A tryptophan set among three phenylalanines marks the C-terminal helix of this target, an ArpU family transcriptional regulator from Abiotrophia. The binder was a helical miniprotein of 64 residues. Every structure and binding effect described here came from prediction, and none was measured.

Target sequence: MNLFAQLDERATKKRVRSVLEQYRTLKRIAKEPFNSQVTAVYSFEPRSYTGGVSKPIEKHIVRQQAAAREIGFIEEGLSHMENPEQRRILYEKYFDWAQKSDISIYMDLDMSETEFYREVEKALFAYAEVYKSGALLQFKNEASFEDWFGELFE

Starting binder: MSKKKKIKKIKKEIKELQKASYKVVNKAQKQFDKGEISDEDYSEVMEIIVEGAQELKEKLKKLE

That tryptophan is the target's W148, and its aromatic neighbors are F145, F149 and F153. The starting binder could not be placed on the target with confidence. All mutations below were made in the binder.

In round 1, D33→E + E40→F + Q54→M ranked far better than the start and became the best design so far. A defined complex emerged. On the binder's second helix, F40 lay against target V19, Q22 and E70, and M54 against target L152, while E33 on the first helix found no stable partner. Replacing two polar side chains with hydrophobic ones plausibly supplied anchors, though the three mutations could not be credited separately.

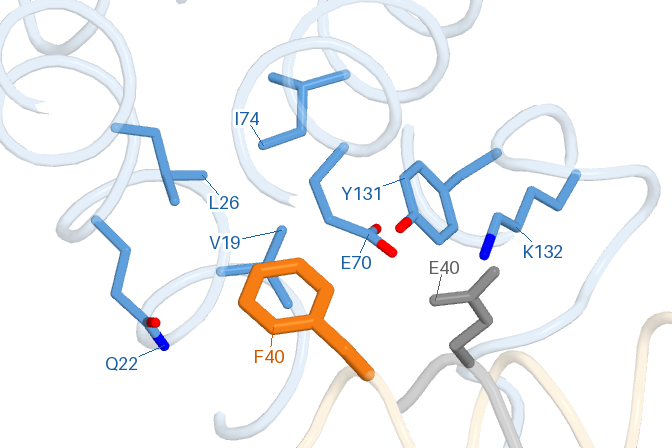
E40→F, with the old side chain in gray, the new one in orange and target residues, including V19, Q22 and E70, in blue. Only one of the repeated predictions is pictured each time, with dashes for its possible hydrogen bonds; the discussion ignores those that don't recur across predictions.

Round 2 tried Q18→R + V25→A + V50→I, which ranked worse and was set aside. On the first helix, R18 kept the glutamine's contacts with target E146 and F149, but the smaller A25 held only F145 and lost F139. On the second, I50 added target G134 to S133 and W148. Binder Q29 also lost its hydrogen bond to the F139 backbone, so looser packing on that loop may have been the cost.

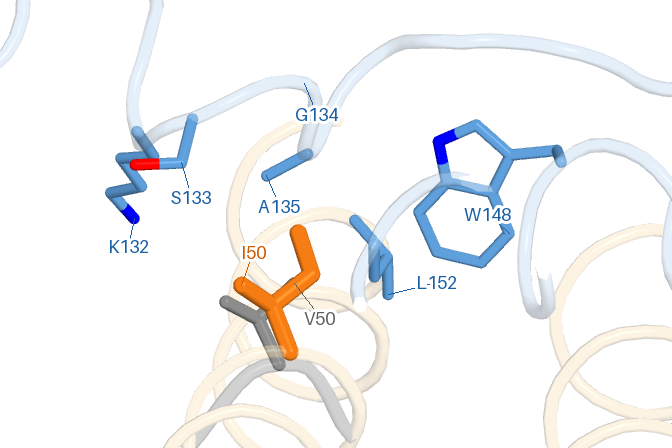
V50→I beside target S133, G134 and W148.

Y22→F, alone in round 3, was computed to be strongly unfavorable. Either ring on the first helix rested on target N141, E142 and F145. Farther off, binder D39 lost its hydrogen bond to target Q22, and binder Y42 its packing on Q138. The tyrosine hydroxyl evidently mattered to the prediction, but the local contacts did not show why.

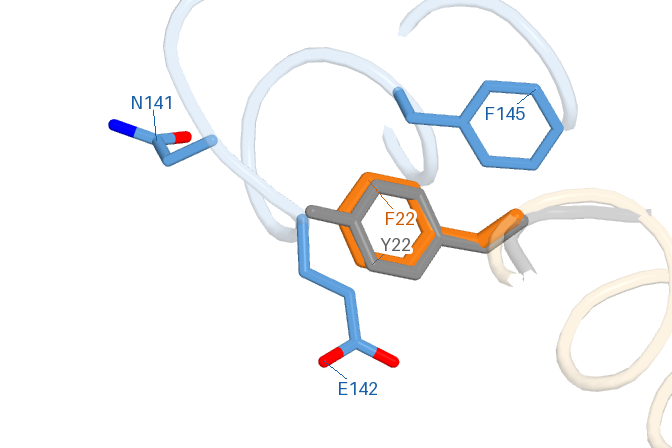
Y22→F with target N141, E142 and F145.

Round 4 combined L17→N + F40→G + E47→R and ranked far worse, leaving no reliable pose. L17 on the first helix had covered target F149, and E47 on the second had formed salt bridges with target R69 and K132. The variant removed two hydrophobic side chains, including the F40 ring, and put a positive charge where two others awaited it. Any of these could have done the damage.

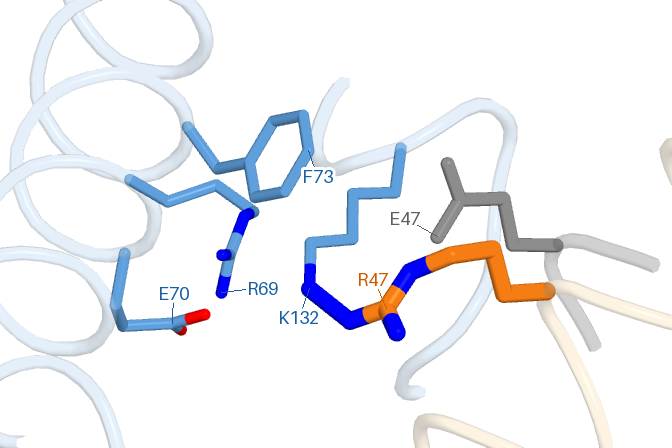
E47→R near target R69 and K132.

The second-helix set of round 5, F40→D + S43→A + E47→Q, was computed to be highly unfavorable, and the binder's placement became uncertain. S43 had hydrogen-bonded to target K132 and touched A135. Alanine cannot make that bond, glutamine lacks the charge for E47's salt bridges, and aspartate seemed a poor replacement for a ring beside target V19 and E70.

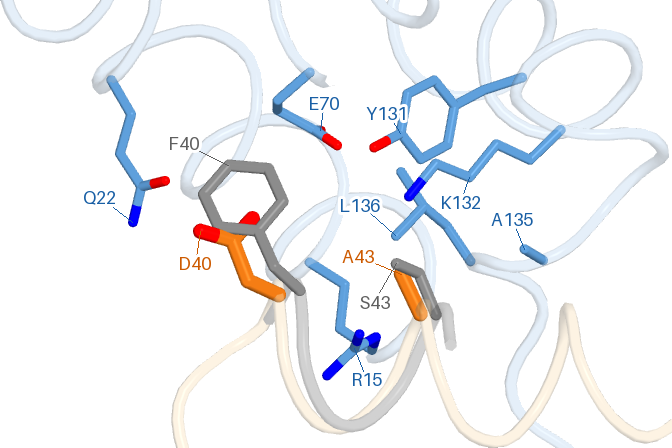
F40→D + S43→A with target Q22, E70, K132 and A135.

With L17→M + Q18→E + I49→V in round 6, the ranking was essentially unchanged, and the round 1 design stayed. M17 still touched target F149, and V49 on the second helix touched both F149 and W148. E18 kept its packing but brought a negative charge close to target E146. Preserved hydrophobic contacts probably explained the tolerance, although small gains and losses could have canceled.

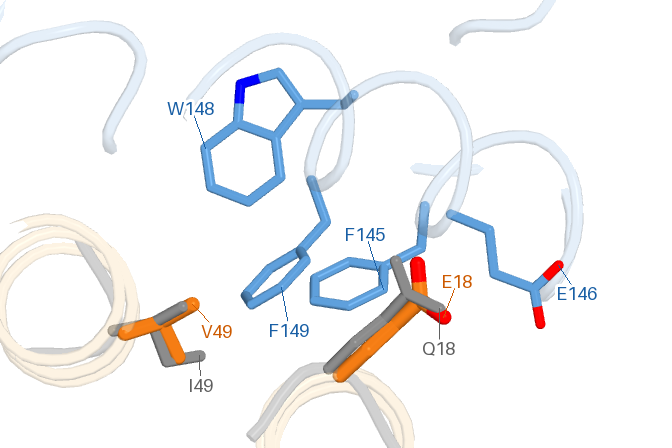
Q18→E + I49→V among target F145, E146, W148 and F149.

Round 7, V25→Q + F40→L, ranked far worse and gave no dependable complex. V25 had sat against target F139 and F145, an unpromising place for a polar amide, while leucine offered less surface than the ring at position 40. Either change might have been responsible.

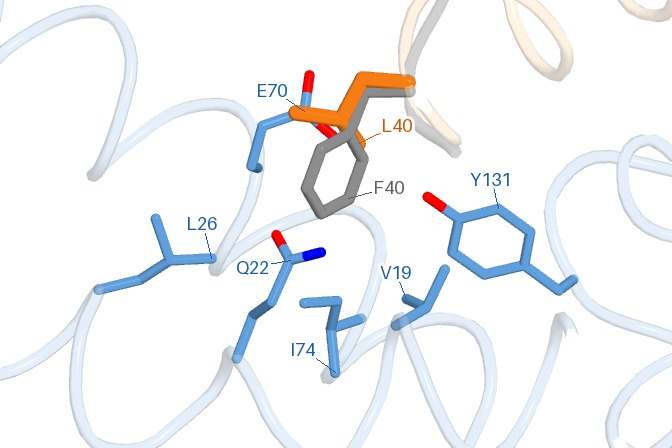
F40→L near target V19, Q22, L26 and E70.

Round 8 took F40→L by itself, and the computed effect was strongly unfavorable. Leucine still reached target V19, Q22 and E70, but neighboring binder D39 lost its hold on V19 and Q22, and binder Y42 left Q138. Hydrophobicity alone was apparently insufficient here. The broad, flat ring may have helped seat this whole end of the helix.

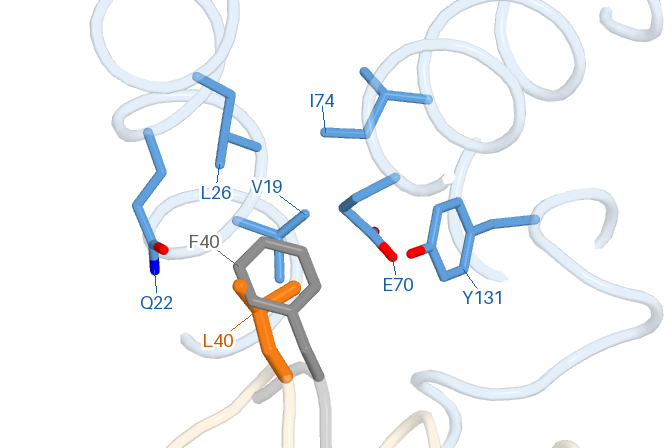
F40→L with target V19, Q22, E70 and I74.

In round 9, the first-helix mutations Q18→G + Y22→F + Q29→L ranked far worse. Glycine only grazed target E146 and F149, and F22 lost N141. Q29 had packed on target Q138 and hydrogen-bonded to the F139 backbone, whereas leucine merely brushed Q138 and could not make that bond. Since Y22→F had been costly on its own, the other two mutations could not be judged.

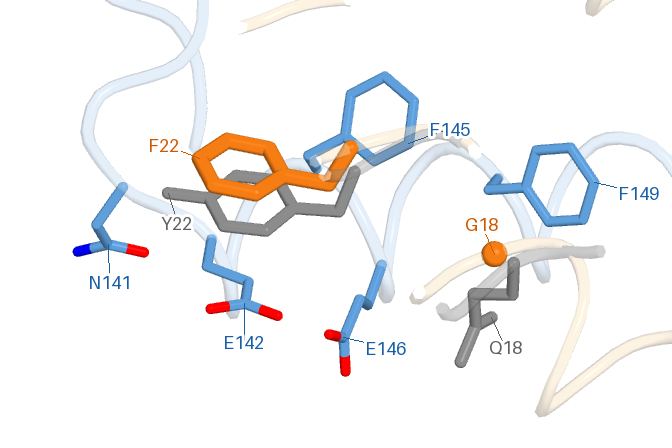
Y22→F + Q18→G beside target E142, F145, E146 and F149.

Round 10 paired S43→A + V50→I, which was computed to be favorable and became the best design so far. A43 gave up the hydrogen bond to target K132 and sat only lightly against Y131, K132, A135 and L136. I50 met target S133 and W148 as valine had, perhaps filling the space more fully with its extra carbon. Both mutations had appeared in poorer combinations, a reminder that a group's outcome need not describe each member. Which one helped here remained unresolved.

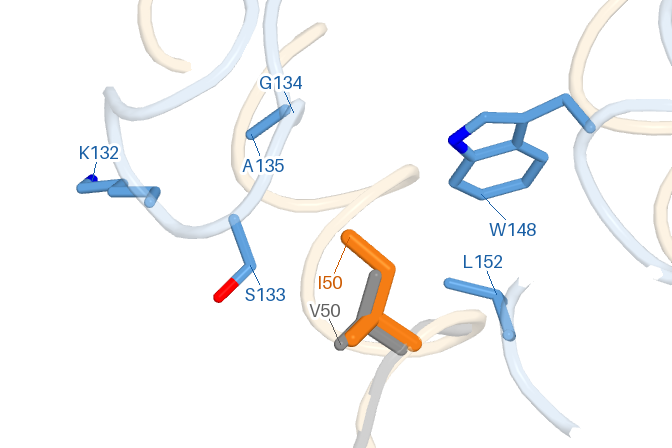
V50→I with target S133, W148 and L152.

D39→I + M46→I, both on the second helix, ranked far worse in round 11. D39 had made a salt bridge with target R15 and hydrogen bonds to target S18 and Q22, all of which isoleucine exchanged for simple packing. M46 had spanned target A135, F139 and W148, and its shorter, branched replacement missed F139. Both losses were plausible causes.

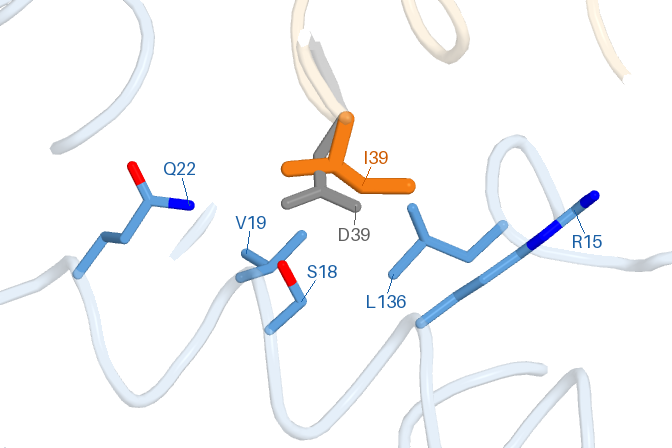
D39→I facing target R15, S18, V19 and Q22.

For round 12, F40→L + A43→E was computed to be very unfavorable. E43 gained salt bridges with target R15 and K132, but L40 left the V19, Q22 and E70 patch and barely reached R15. The new charge pairs did not make up for a mutation already predicted to be costly.

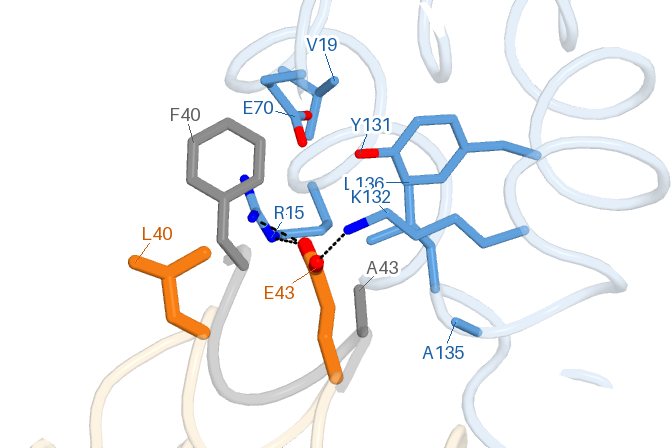
A43→E + F40→L near target R15, V19, E70 and K132.

Round 13 introduced L17→M + D39→F + A53→M and ranked far worse, with no trustworthy pose. Phenylalanine could not reproduce D39's polar bonds, and methionine may have crowded the second-helix spot where alanine fitted against target F149 and F153. L17→M had been tolerated in round 6, making it the weaker suspect.

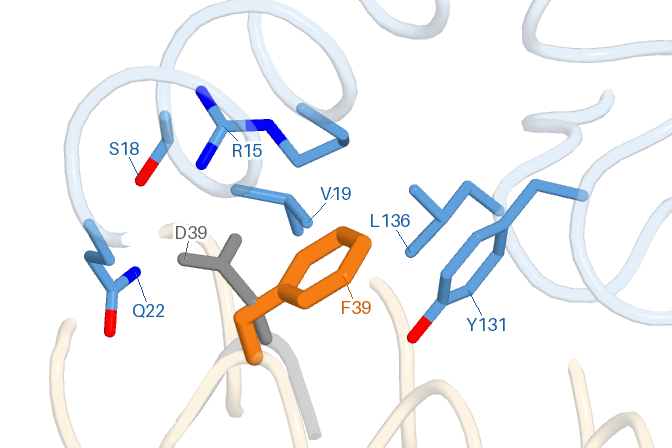
D39→F, laid onto the earlier design's pose, with target R15, S18 and Q22.

Round 14 made the single mutation F32→V, which ranked better and was carried forward. Near the end of the first helix, valine touched target R15 just as phenylalanine had. The gains came elsewhere: binder E33 formed a salt bridge with target K14, binder Q29 packed on F139, and binder Y42 hydrogen-bonded to Q138. Removing bulk may have let these residues settle closer to the target.

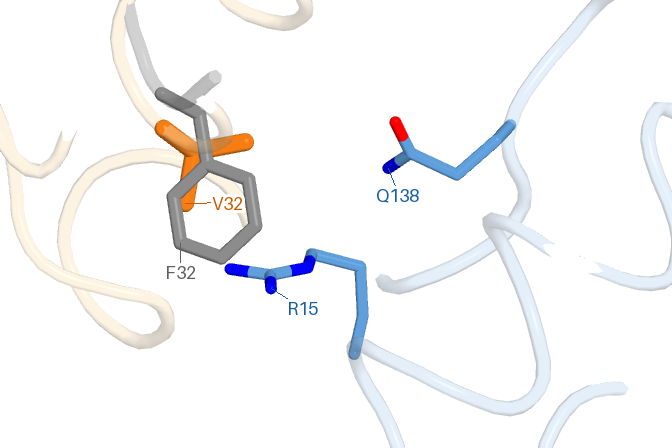
F32→V beside target R15 and Q138.

In round 15, Y22→R + F40→E was computed to be sharply unfavorable. Binder Y22, which by then hydrogen-bonded to the backbone of target E142, gave way to an arginine that formed salt bridges with E142 and E146. F40 had extended its contacts to target L26 and I74, but glutamate scarcely touched even target Q22. As in round 12, added salt bridges did not rescue a design without that ring.

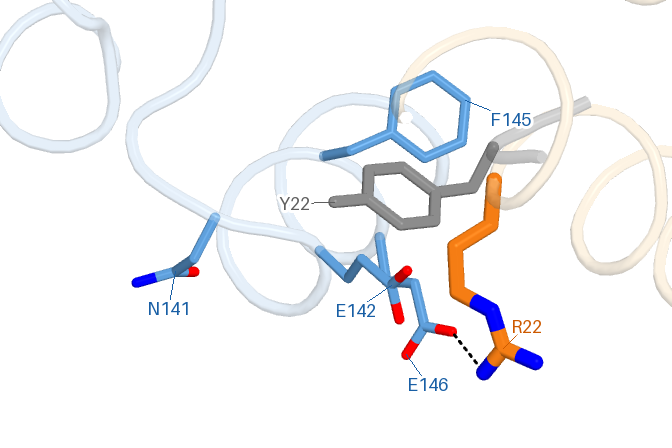
Y22→R with target N141, E142, F145 and E146.

Q18→F + D39→Y + A53→K, in round 16, ranked far worse. F18 spread onto target E142 and F145, and K53 hydrogen-bonded to the backbone of target W148 and F149. Y39, however, only packed on target R15 and S18, and binder E33 lost its salt bridge with K14. Extra contact along the aromatic helix apparently could not offset the missing polar network.

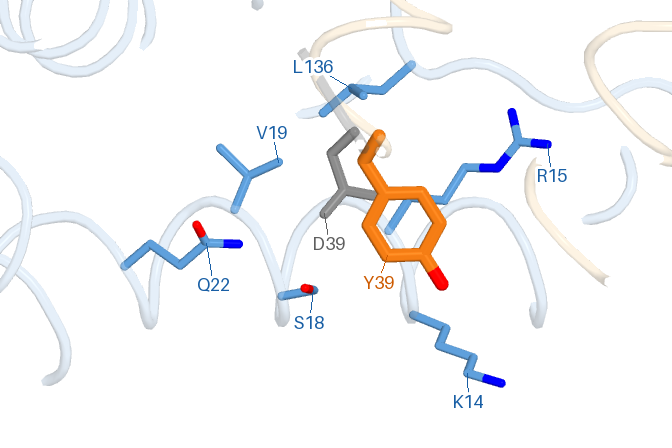
D39→Y among target R15, S18, V19 and Q22.

The more conservative pair of round 17, D39→N + F40→I, ranked far worse. Asparagine hydrogen-bonded to target R15 and S18 but lost the salt bridge and the bond to target Q22. Of the ring's contacts, isoleucine retained only E70. This fitted a need for charge at 39 and a ring at 40, without separating the two.

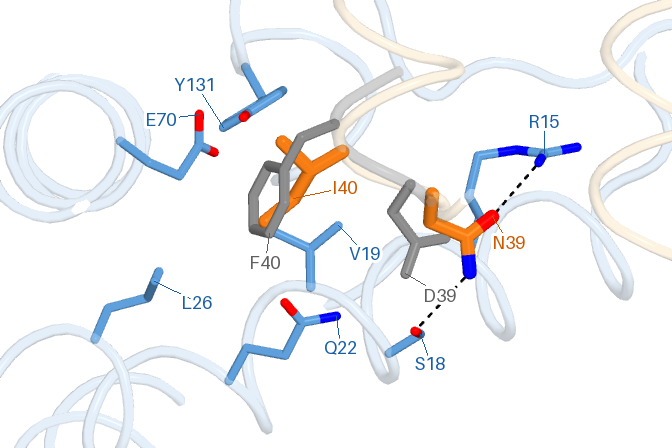
D39→N + F40→I with target R15, S18, Q22 and E70.

Round 18 brought Q18→L + Y42→H + K57→E, a combination computed to be strongly unfavorable. L18 added a contact with target F145. On the second helix, H42 kept L136 and the hydrogen bond to Q138, but lost tyrosine's bond to the target L137 backbone. E57 still touched target F153 but, lacking lysine's donor group, no longer bonded to the L152 and E154 backbone. Those lost backbone bonds were the likeliest explanation.

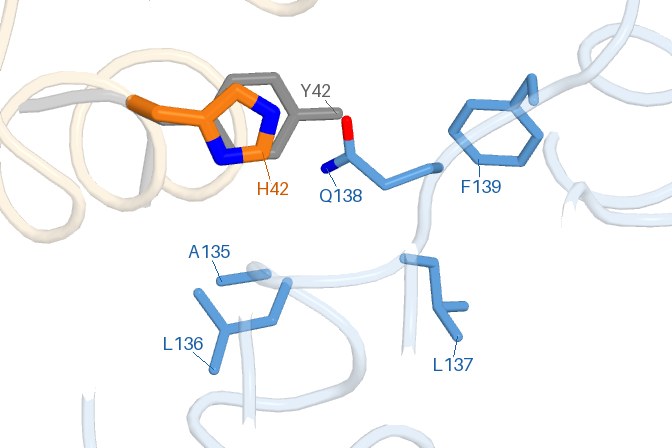
Y42→H along target L136, L137 and Q138.

In round 19, I49→V ranked about level with the best design so far and was not kept. Valine held the contact with target F149 and added W148, as in round 6. Either branched hydrophobic residue seemed adequate at this second-helix position.

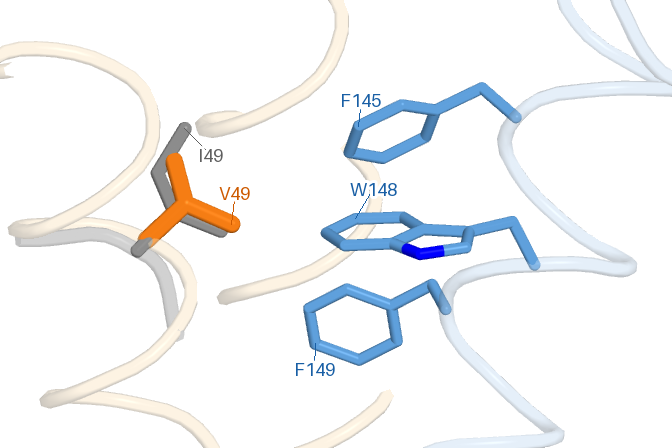
I49→V next to target F145, W148 and F149.

The best design overall was the one from round 14, carrying F32→V + D33→E + E40→F + S43→A + V50→I + Q54→M. It ranked far better than the start, and its interface was predicted with confidence.

Final binder: MSKKKKIKKIKKEIKELQKASYKVVNKAQKQVEKGEISDFDYAEVMEIIIEGAMELKEKLKKLE

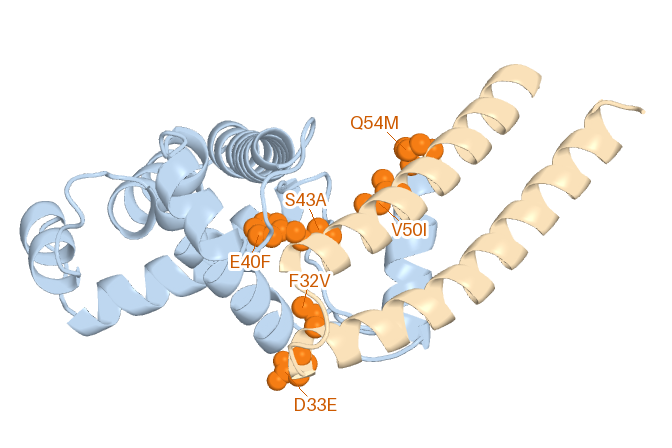
The whole final complex, with the target in pale blue, the binder in pale orange and side chains that differ from the start as orange spheres.

For this target, the predictions favored a phenylalanine at binder position 40, lying across target V19, Q22, L26, E70 and I74, and a tyrosine at binder position 22, against target N141, E142 and F145. Even leucine at the first or phenylalanine at the second was costly. They also favored aspartate at 39, facing target R15, S18 and Q22, although its replacements were only tested alongside other mutations.

Along the target's aromatic helix and the preceding loop, the preferred designs placed hydrophobic side chains at binder positions 17, 25, 46, 49, 50 and 54, with small alanines at 43 and 53. Binder Q29, Y42 and K57 supplied hydrogen bonds to the target backbone, and E33 and E47 paired with target K14 and K132. Valine was preferred to phenylalanine at 32, while 49 accepted valine or isoleucine. The predictions argued against giving up either key ring for new salt bridges, and against trading the polar bonds at 39 or those to the target backbone for extra hydrophobic contact.